# Side-chain changes in an antibody Fv against KhpA

The target was the RNA-binding protein KhpA from candidate-phyla bacteria: MKSLLEFILLRMVDHPEDLEITEVEEMGLMVYKLKLHPDDIGRVIGRGGNVIKAIRKLAQVRAVKDHLRVRVVLQEE

The starting Fv had heavy (H:) and light (L:) chains, each numbered sequentially: VH: QVQLVQSGAEVKKPGSSVKVSCKASGGSFSNFVAHWVRQAPGQGLEWIGRIIARYDYANYNQKFKGRATITADKSTSTAYMELSSLRSEDTAVYYCARRGDGNNHALAYWGQGTLVTVSS VL: QIQLTQSPSSLSASVGDRVTITCSASSSIKSVYWYQQKPGKAPKAWIYYTSNLESGVPSRFSGSGSGTDYTLTISSLQPEDFATYYCQQNQGQPYTFGGGTKVEIK

Folding the sequences together gives this model.
Amino acid sequence: MKSLLEFILLRMVDHPEDLEITEVEEMGLMVYKLKLHPDDIGRVIGRGGNVIKAIRKLAQVRAVKDHLRVRVVLQEE
Amino acid sequence: QVQLVQSGAEVKKPGSSVKVSCKASGGSFSNFVAHWVRQAPGQGLEWIGRIIARYDYANYNQKFKGRATITADKSTSTAYMELSSLRSEDTAVYYCARRGDGNNHALAYWGQGTLVTVSS
Amino acid sequence: QIQLTQSPSSLSASVGDRVTITCSASSSIKSVYWYQQKPGKAPKAWIYYTSNLESGVPSRFSGSGSGTDYTLTISSLQPEDFATYYCQQNQGQPYTFGGGTKVEIK
């Protein structure tokens, strides 16, 4: 899961050196916290949230295959 | 603290390739990002690209995509930049550079530069 | 690609003069970085995030600006300020530098 998110995000951001993905387990839920450069947040969200929704759908497809419950969130400062 | 030492000057013929090395000391290489910047004689600074060592992931200025290859070797703490199909306009000083600690994104550490001369 | 245009390309000024260098971006950016370069040497980081001086930079230097227009100012030019100054943006790839401003002492 983490490597899938890295693959996607590294290729869409302008500041991949600031990309950090942390994985936290909470009550059987795997939470992936995305830390981005501030200038990349709008790109990852997209118009009307369409890009982040697509990323979340891809993560959900992988989670079903791996028998996991997952959540992808953008980390605020 | 961080020191960047580059390989020596080179003279190349048009159509050949050059590979410049940049050895880092005084810091964690796996957590560093190596940038490559060149400066033609009497000219300004031009960003070539960068490698993010922990992801083994490089980005390139579109101008150099297809000709430049940036790599890293963790075992020797060394970054490399290779430029192929050399032309006379590729004559320049080639610098490796790295940003400092924290949220300051300025390139705080620079190698001494490597002069590459392309002449027939 | 975000282009940075520096003005002037060169200037001559006397010790004690106020010097202003401009950097104009082709599209709106949030900040610039400034570098000082002396002949035969690598650039030095000088000002980050538009207005913050790097360690060891004299207080006679200042930076300001927003959007497309940024400046570096030397309030009282000193002989050791002879150098070329470059602005840089790293908001969008490729990262780009201005063409440089060469400061000469009369």

All structures and effects on binding were computed from models of the complex, and none was measured.

## CDR-H3 and the light-chain contacts

The first variant combined H:H105V with L:K30R and scored far above the starting design. H:His105 had hydrogen-bonded to target Asp18 and rested against target His37, whereas valine fitted against both His15 and His37. L:Arg30 lay against target Asp39 without the salt bridge that lysine had made. Elsewhere, H:Asn103 gained contacts with target His37 and Pro38, H:Arg99 packed against Glu17, and L:Gln93 lost a hydrogen bond to the Asp14 backbone. Closer packing of CDR-H3 may have outweighed the lost polar contacts, though neither change could be credited separately. Both were carried forward in what became the current lead.

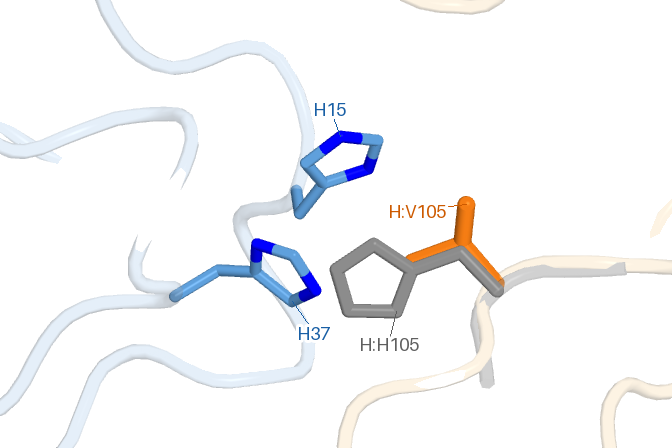
H:H105V beside target His15 and His37, with the old binder laid onto the new pose, the old side chain gray, the new one orange and target residues blue. Each close-up shows one of several predicted models, with close polar atoms joined by dashes; the description keeps to bonds found in a majority of the models.

With H:R99Y, predicted affinity decreased sharply. H:Arg99 had formed salt bridges with target Glu17 and Asp18, and the tyrosine variant could not be placed reliably on the target. A neutral ring was probably a poor partner for two neighboring carboxylates.

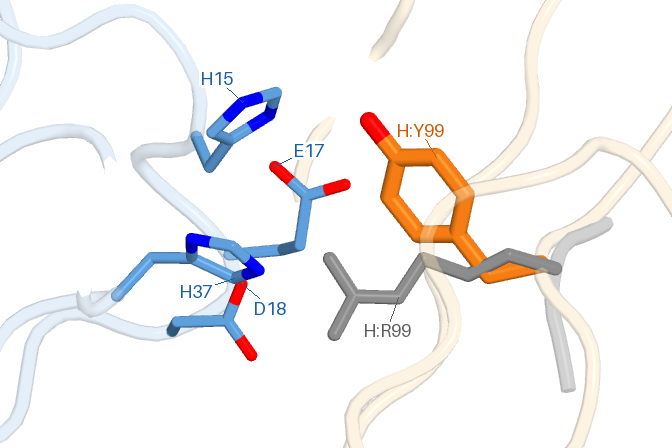
H:R99Y laid onto the earlier design's pose, with target His15, Glu17, Asp18 and His37.

In CDR-L1, L:R30L scored below the current lead. Arginine had reached target Asp39, while leucine found no consistent partner. Being shorter and uncharged, it presumably had little to offer an acidic side chain.

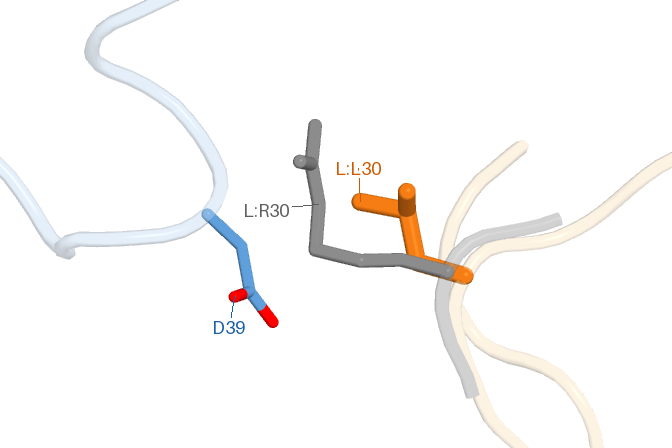
L:R30L beside target Asp39.

Pairing H:N103K with L:Y95F was predicted to destabilize the complex. Lysine kept the hydrogen bond from its backbone to target His37 but lost the packing against Pro38. L:Tyr95 had hydrogen-bonded to target His15 and the Asp14 backbone; phenylalanine, lacking the hydroxyl, only leaned against Asp14. H:Ile52 also lost contact with target Glu17. Either change could have been responsible.

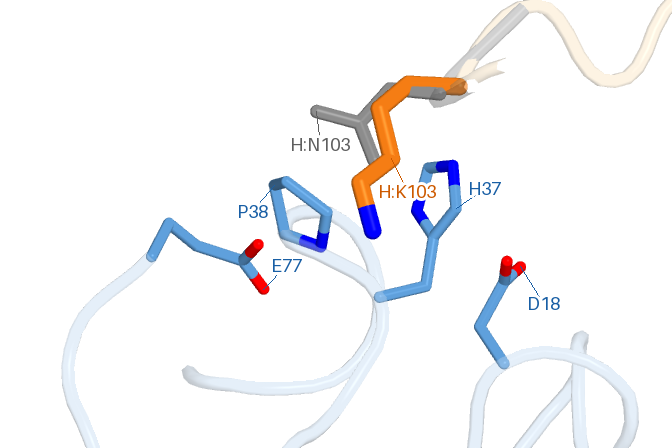
H:N103K with target Asp18, His37, Pro38 and Glu77.

When L:Y95F was instead combined with L:N90D, predicted affinity was again lower than that of the current lead. L:Asp90 kept asparagine's packing against target His15 and added a hydrogen bond to it, but brought a negative charge near Asp39. L:Phe95 only grazed target Asp14. Charge repulsion and the missing hydroxyl were both plausible costs, although L:Y95F was never tested alone.

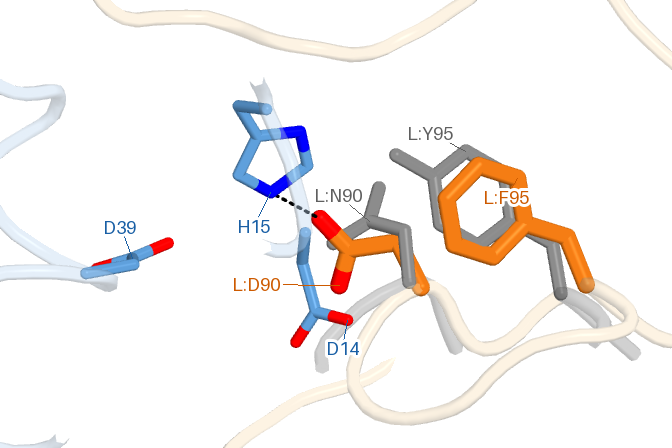
L:N90D and L:Y95F with target Asp14, His15 and Asp39.

## CDR-H2 and the surface around target Pro16

H:Y55F was predicted to be tolerated, scoring about level with the current lead, and was not carried forward. Tyrosine had packed against target Glu6 and Leu10 and hydrogen-bonded to the Leu19 backbone. Phenylalanine gave up that bond but packed against all three residues, suggesting that the ring mattered more than its hydroxyl here.

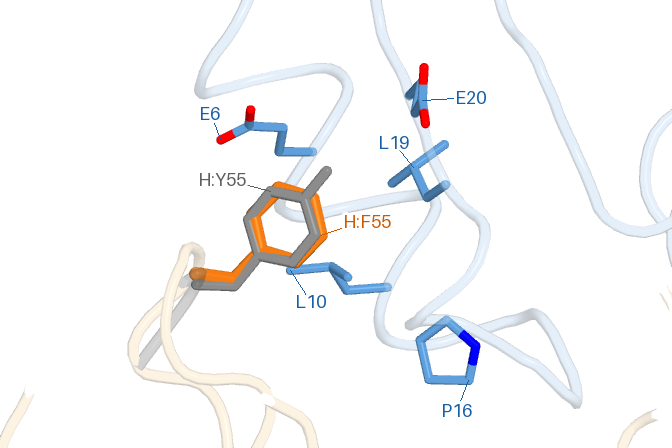
H:Y55F with target Glu6, Leu10, Pro16, Leu19 and Glu20.

Predicted affinity decreased with H:I52L. Both isomers lay against target Pro16 and Glu17, but with leucine present, H:Arg54 lost its hydrogen bonds to the target backbone and H:Arg99 lost its salt bridge to Glu17. Moving the branch point by one carbon may have shifted the fit enough to disturb these polar contacts.

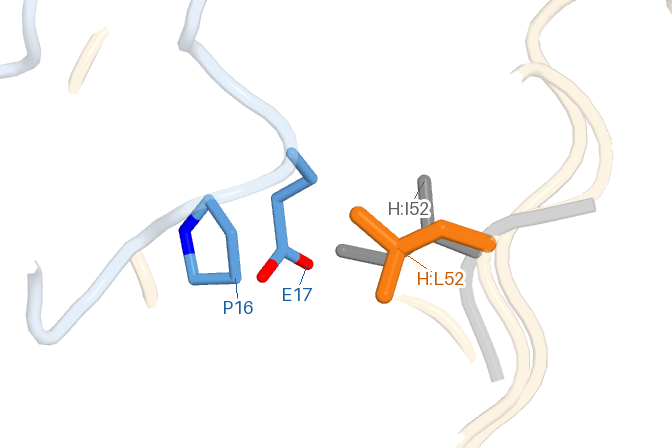
H:I52L beside target Pro16 and Glu17.

The H:R54I variant scored below the current lead. Arginine had hydrogen-bonded to the backbone of target Glu17 and Leu19, whereas isoleucine made no lasting contact. The likely reason was that a short hydrocarbon side chain had neither the reach nor the donor groups for those bonds.

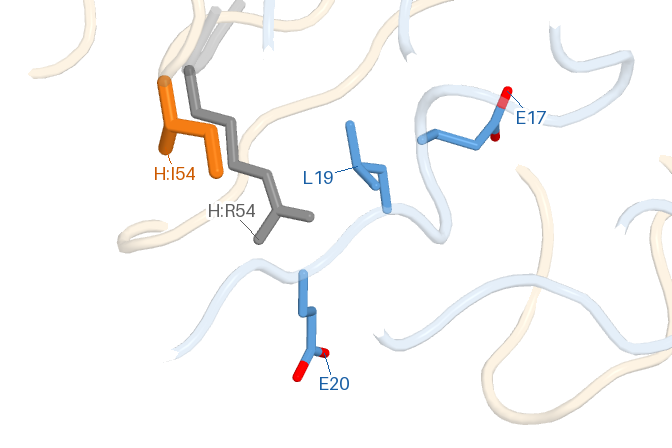
H:R54I with target Glu17, Leu19 and Glu20.

Together, H:I52N and L:N90H were predicted to be severely damaging. In the current lead, H:Ile52 covered target Pro16 and Glu17, and L:Asn90 rested against His15. The variant yielded no dependable model of the complex. A polar amide may have suited the proline surface poorly, or histidine may have crowded His15, but the two effects could not be separated.

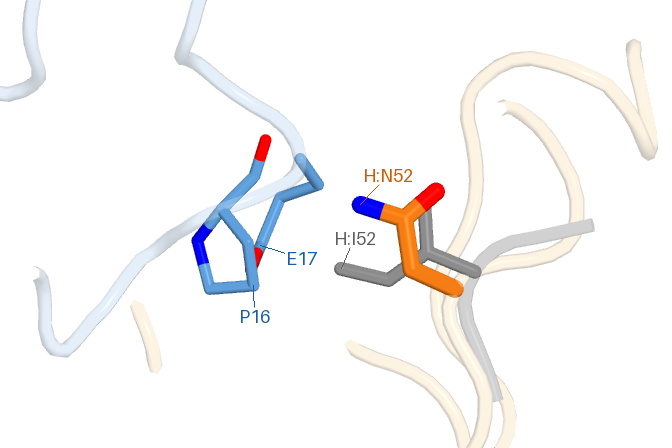
H:I52N beside target Pro16 and Glu17.

## Around target His37, Pro38 and Asp39

For L:R30T, predicted affinity was lower. Threonine, like leucine before it, failed to maintain arginine's contact with target Asp39. Since a polar and a nonpolar replacement both fell short, length or positive charge seemed to be what counted.

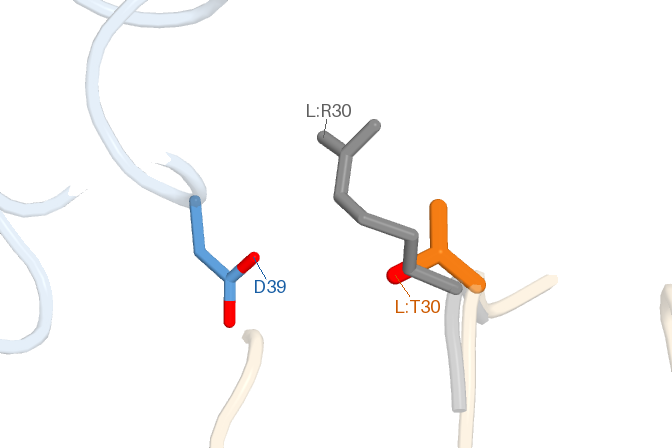
L:R30T beside target Asp39.

Combining H:N103L with L:Q93N left predicted affinity essentially unchanged, and the current lead was retained. Leucine preserved both the backbone hydrogen bond to target His37 and the packing against Pro38, so neither contact required an amide side chain. The shorter L:Asn93 lost glutamine's hydrogen bond to the target Val13 backbone, while the backbone of L:Gly92 gained one to Asp14, perhaps in compensation.

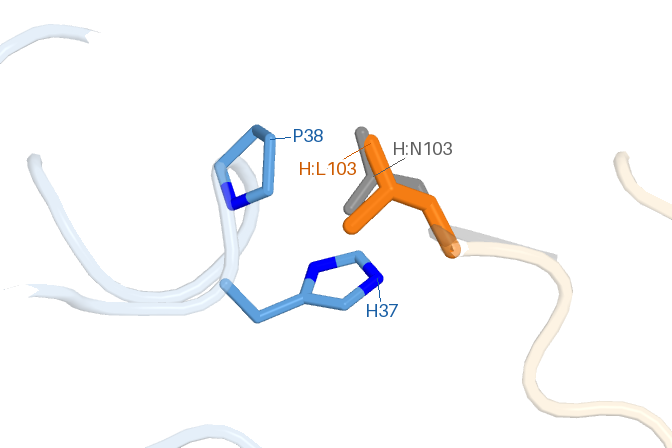
H:N103L beside target His37 and Pro38.

## Heavy-chain contacts from target Glu6 to Leu19

A variant carrying H:R54T and H:Y55A scored far below the current lead. The original pair had hydrogen-bonded to the backbone of target Glu17 and Leu19 and covered Glu6 and Leu10. Without them, no binding arrangement was predicted with confidence. Losing the aromatic ring probably compounded the loss of arginine, though neither of these changes was tested singly.

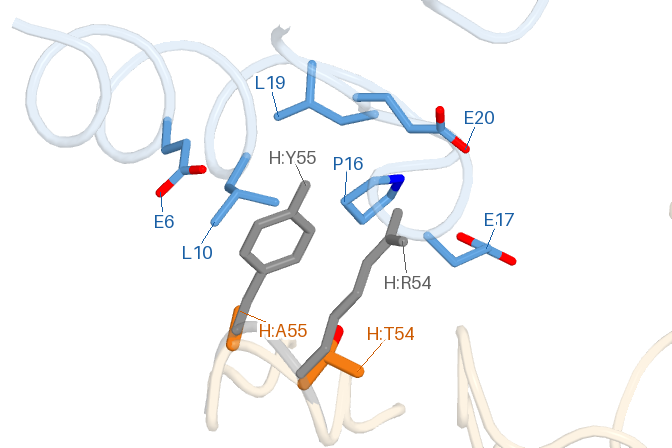
H:R54T and H:Y55A laid onto the earlier design's pose, with target Glu6, Leu10, Pro16, Glu17, Leu19 and Glu20.

H:R99K with L:R30L was predicted to destabilize the complex greatly. The two arginines had engaged target Glu17, Asp18 and Asp39, and the variant's position was too uncertain to assign contacts. Because L:R30L alone had cost less, H:R99K appeared to add to the damage. Lysine kept the charge but lacked the broad guanidinium group that may have been needed to span two carboxylates.

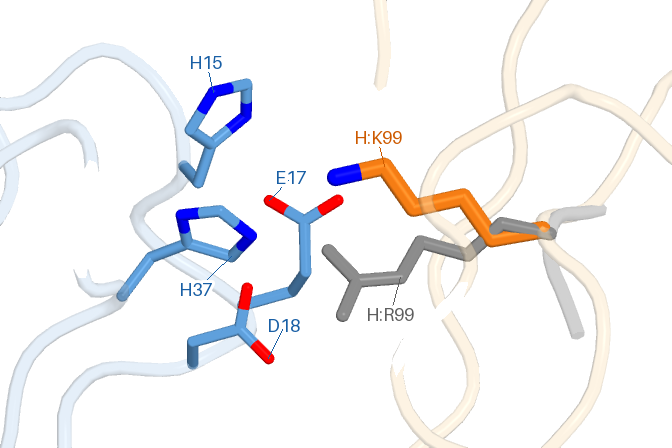
H:R99K laid onto the earlier design's pose, with target His15, Glu17, Asp18 and His37.

Predicted affinity was much lower for H:Y57M combined with L:Y49L. H:Tyr57 had packed against target Leu10 and Arg11 and hydrogen-bonded to the Leu10 backbone. Methionine touched Leu10 and Pro16 but lost the bond and the Arg11 contact. L:Leu49 gave up tyrosine's faint contact with target Asp39, and L:Asn90 no longer packed against His15. The contacts pointed toward H:Y57M as the larger cost, but no variant isolated it.

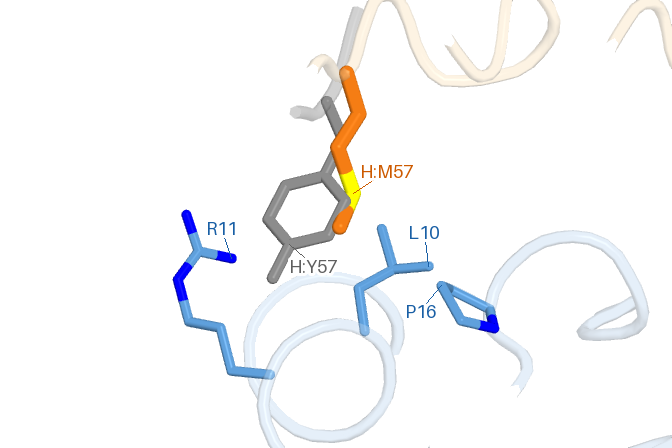
H:Y57M with target Leu10, Arg11 and Pro16.

On its own, H:I52Y was predicted to be highly damaging. Isoleucine had sat against target Pro16 and Glu17, and no reliable complex emerged with tyrosine. The ring was probably too bulky for a site where even leucine had disturbed nearby bonds.

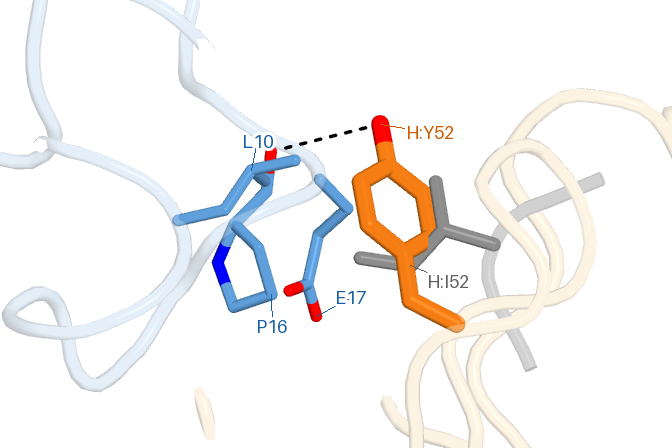
H:I52Y with target Leu10, Pro16 and Glu17.

## Around target His15

H:V105G scored below the current lead. Removing the side chain erased the packing against target His15 and His37, and H:Asn103 lost its contacts with His37 and Pro38. New contacts from L:Asn90 to target His15 and from L:Gln93 to Asp14 apparently did not compensate. Valine may have both filled space and steadied CDR-H3.

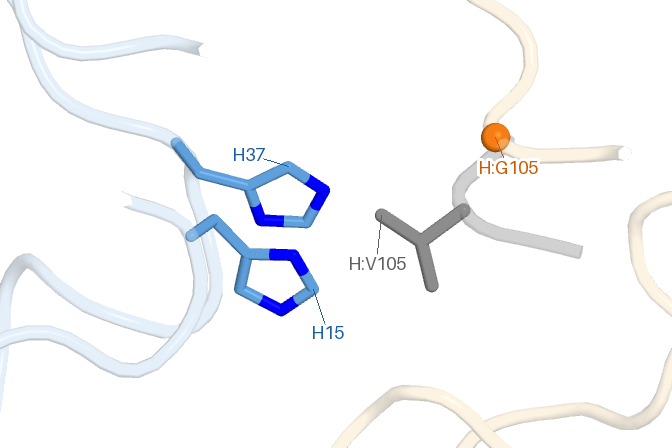
H:V105G beside target His15 and His37.

With L:N90T, predicted affinity increased greatly, and this variant became the current lead. Asparagine had packed against target His15, whereas threonine only brushed Asp14 and His15, so the direct contacts did not explain the gain. The small, β-branched side chain may have favored a better CDR-L3 conformation.

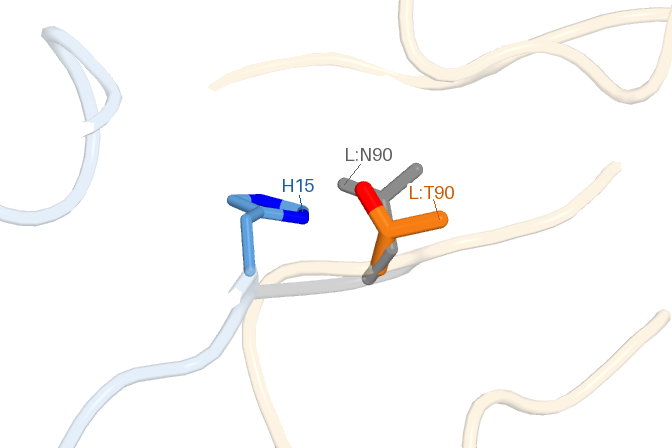
L:N90T beside target His15.

## The whole interface

The best design overall carried H:H105V, L:K30R and L:N90T and scored far above the start: VH: QVQLVQSGAEVKKPGSSVKVSCKASGGSFSNFVAHWVRQAPGQGLEWIGRIIARYDYANYNQKFKGRATITADKSTSTAYMELSSLRSEDTAVYYCARRGDGNNVALAYWGQGTLVTVSS VL: QIQLTQSPSSLSASVGDRVTITCSASSSIRSVYWYQQKPGKAPKAWIYYTSNLESGVPSRFSGSGSGTDYTLTISSLQPEDFATYYCQQTQGQPYTFGGGTKVEIK

Its interface was predicted with confidence. Target Glu17 formed salt bridges with H:Arg50 and H:Arg99, hydrogen-bonded to H:His35, and lay against H:Val33 and H:Ile52. L:Arg30 formed a salt bridge with target Asp39 and a hydrogen bond to its backbone. L:Tyr49 hydrogen-bonded to target His37, and the L:Gln91 backbone to Arg43.

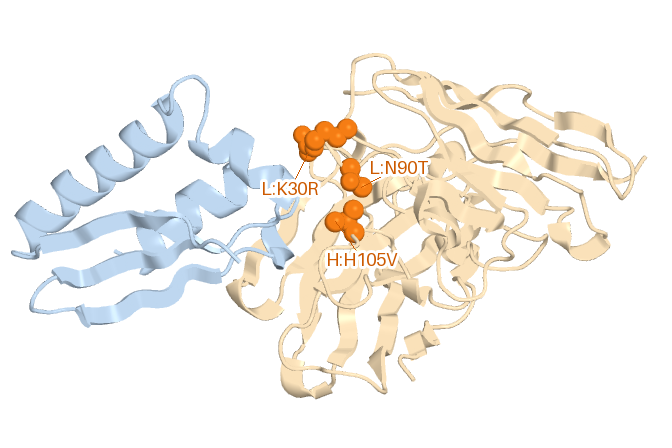
The final complex, with the target pale blue, the binder pale orange and side chains that differ from the start as orange spheres.

Against KhpA, the predictions favored arginine at H:99 for the acidic Glu17 and Asp18 pair, at H:54 for the nearby target backbone, and at L:30 for Asp39. For packing, they favored isoleucine at H:52, valine at H:105 and an aromatic ring at H:55. Threonine was preferred at L:90 despite making little contact. Paired changes gave less direct support for tyrosine at H:57 and L:95, where it hydrogen-bonded to the target backbone. The changes to avoid were shorter replacements for those arginines, altered shape or added bulk at H:52, glycine at H:105 and, more tentatively, negative charge near target Asp39.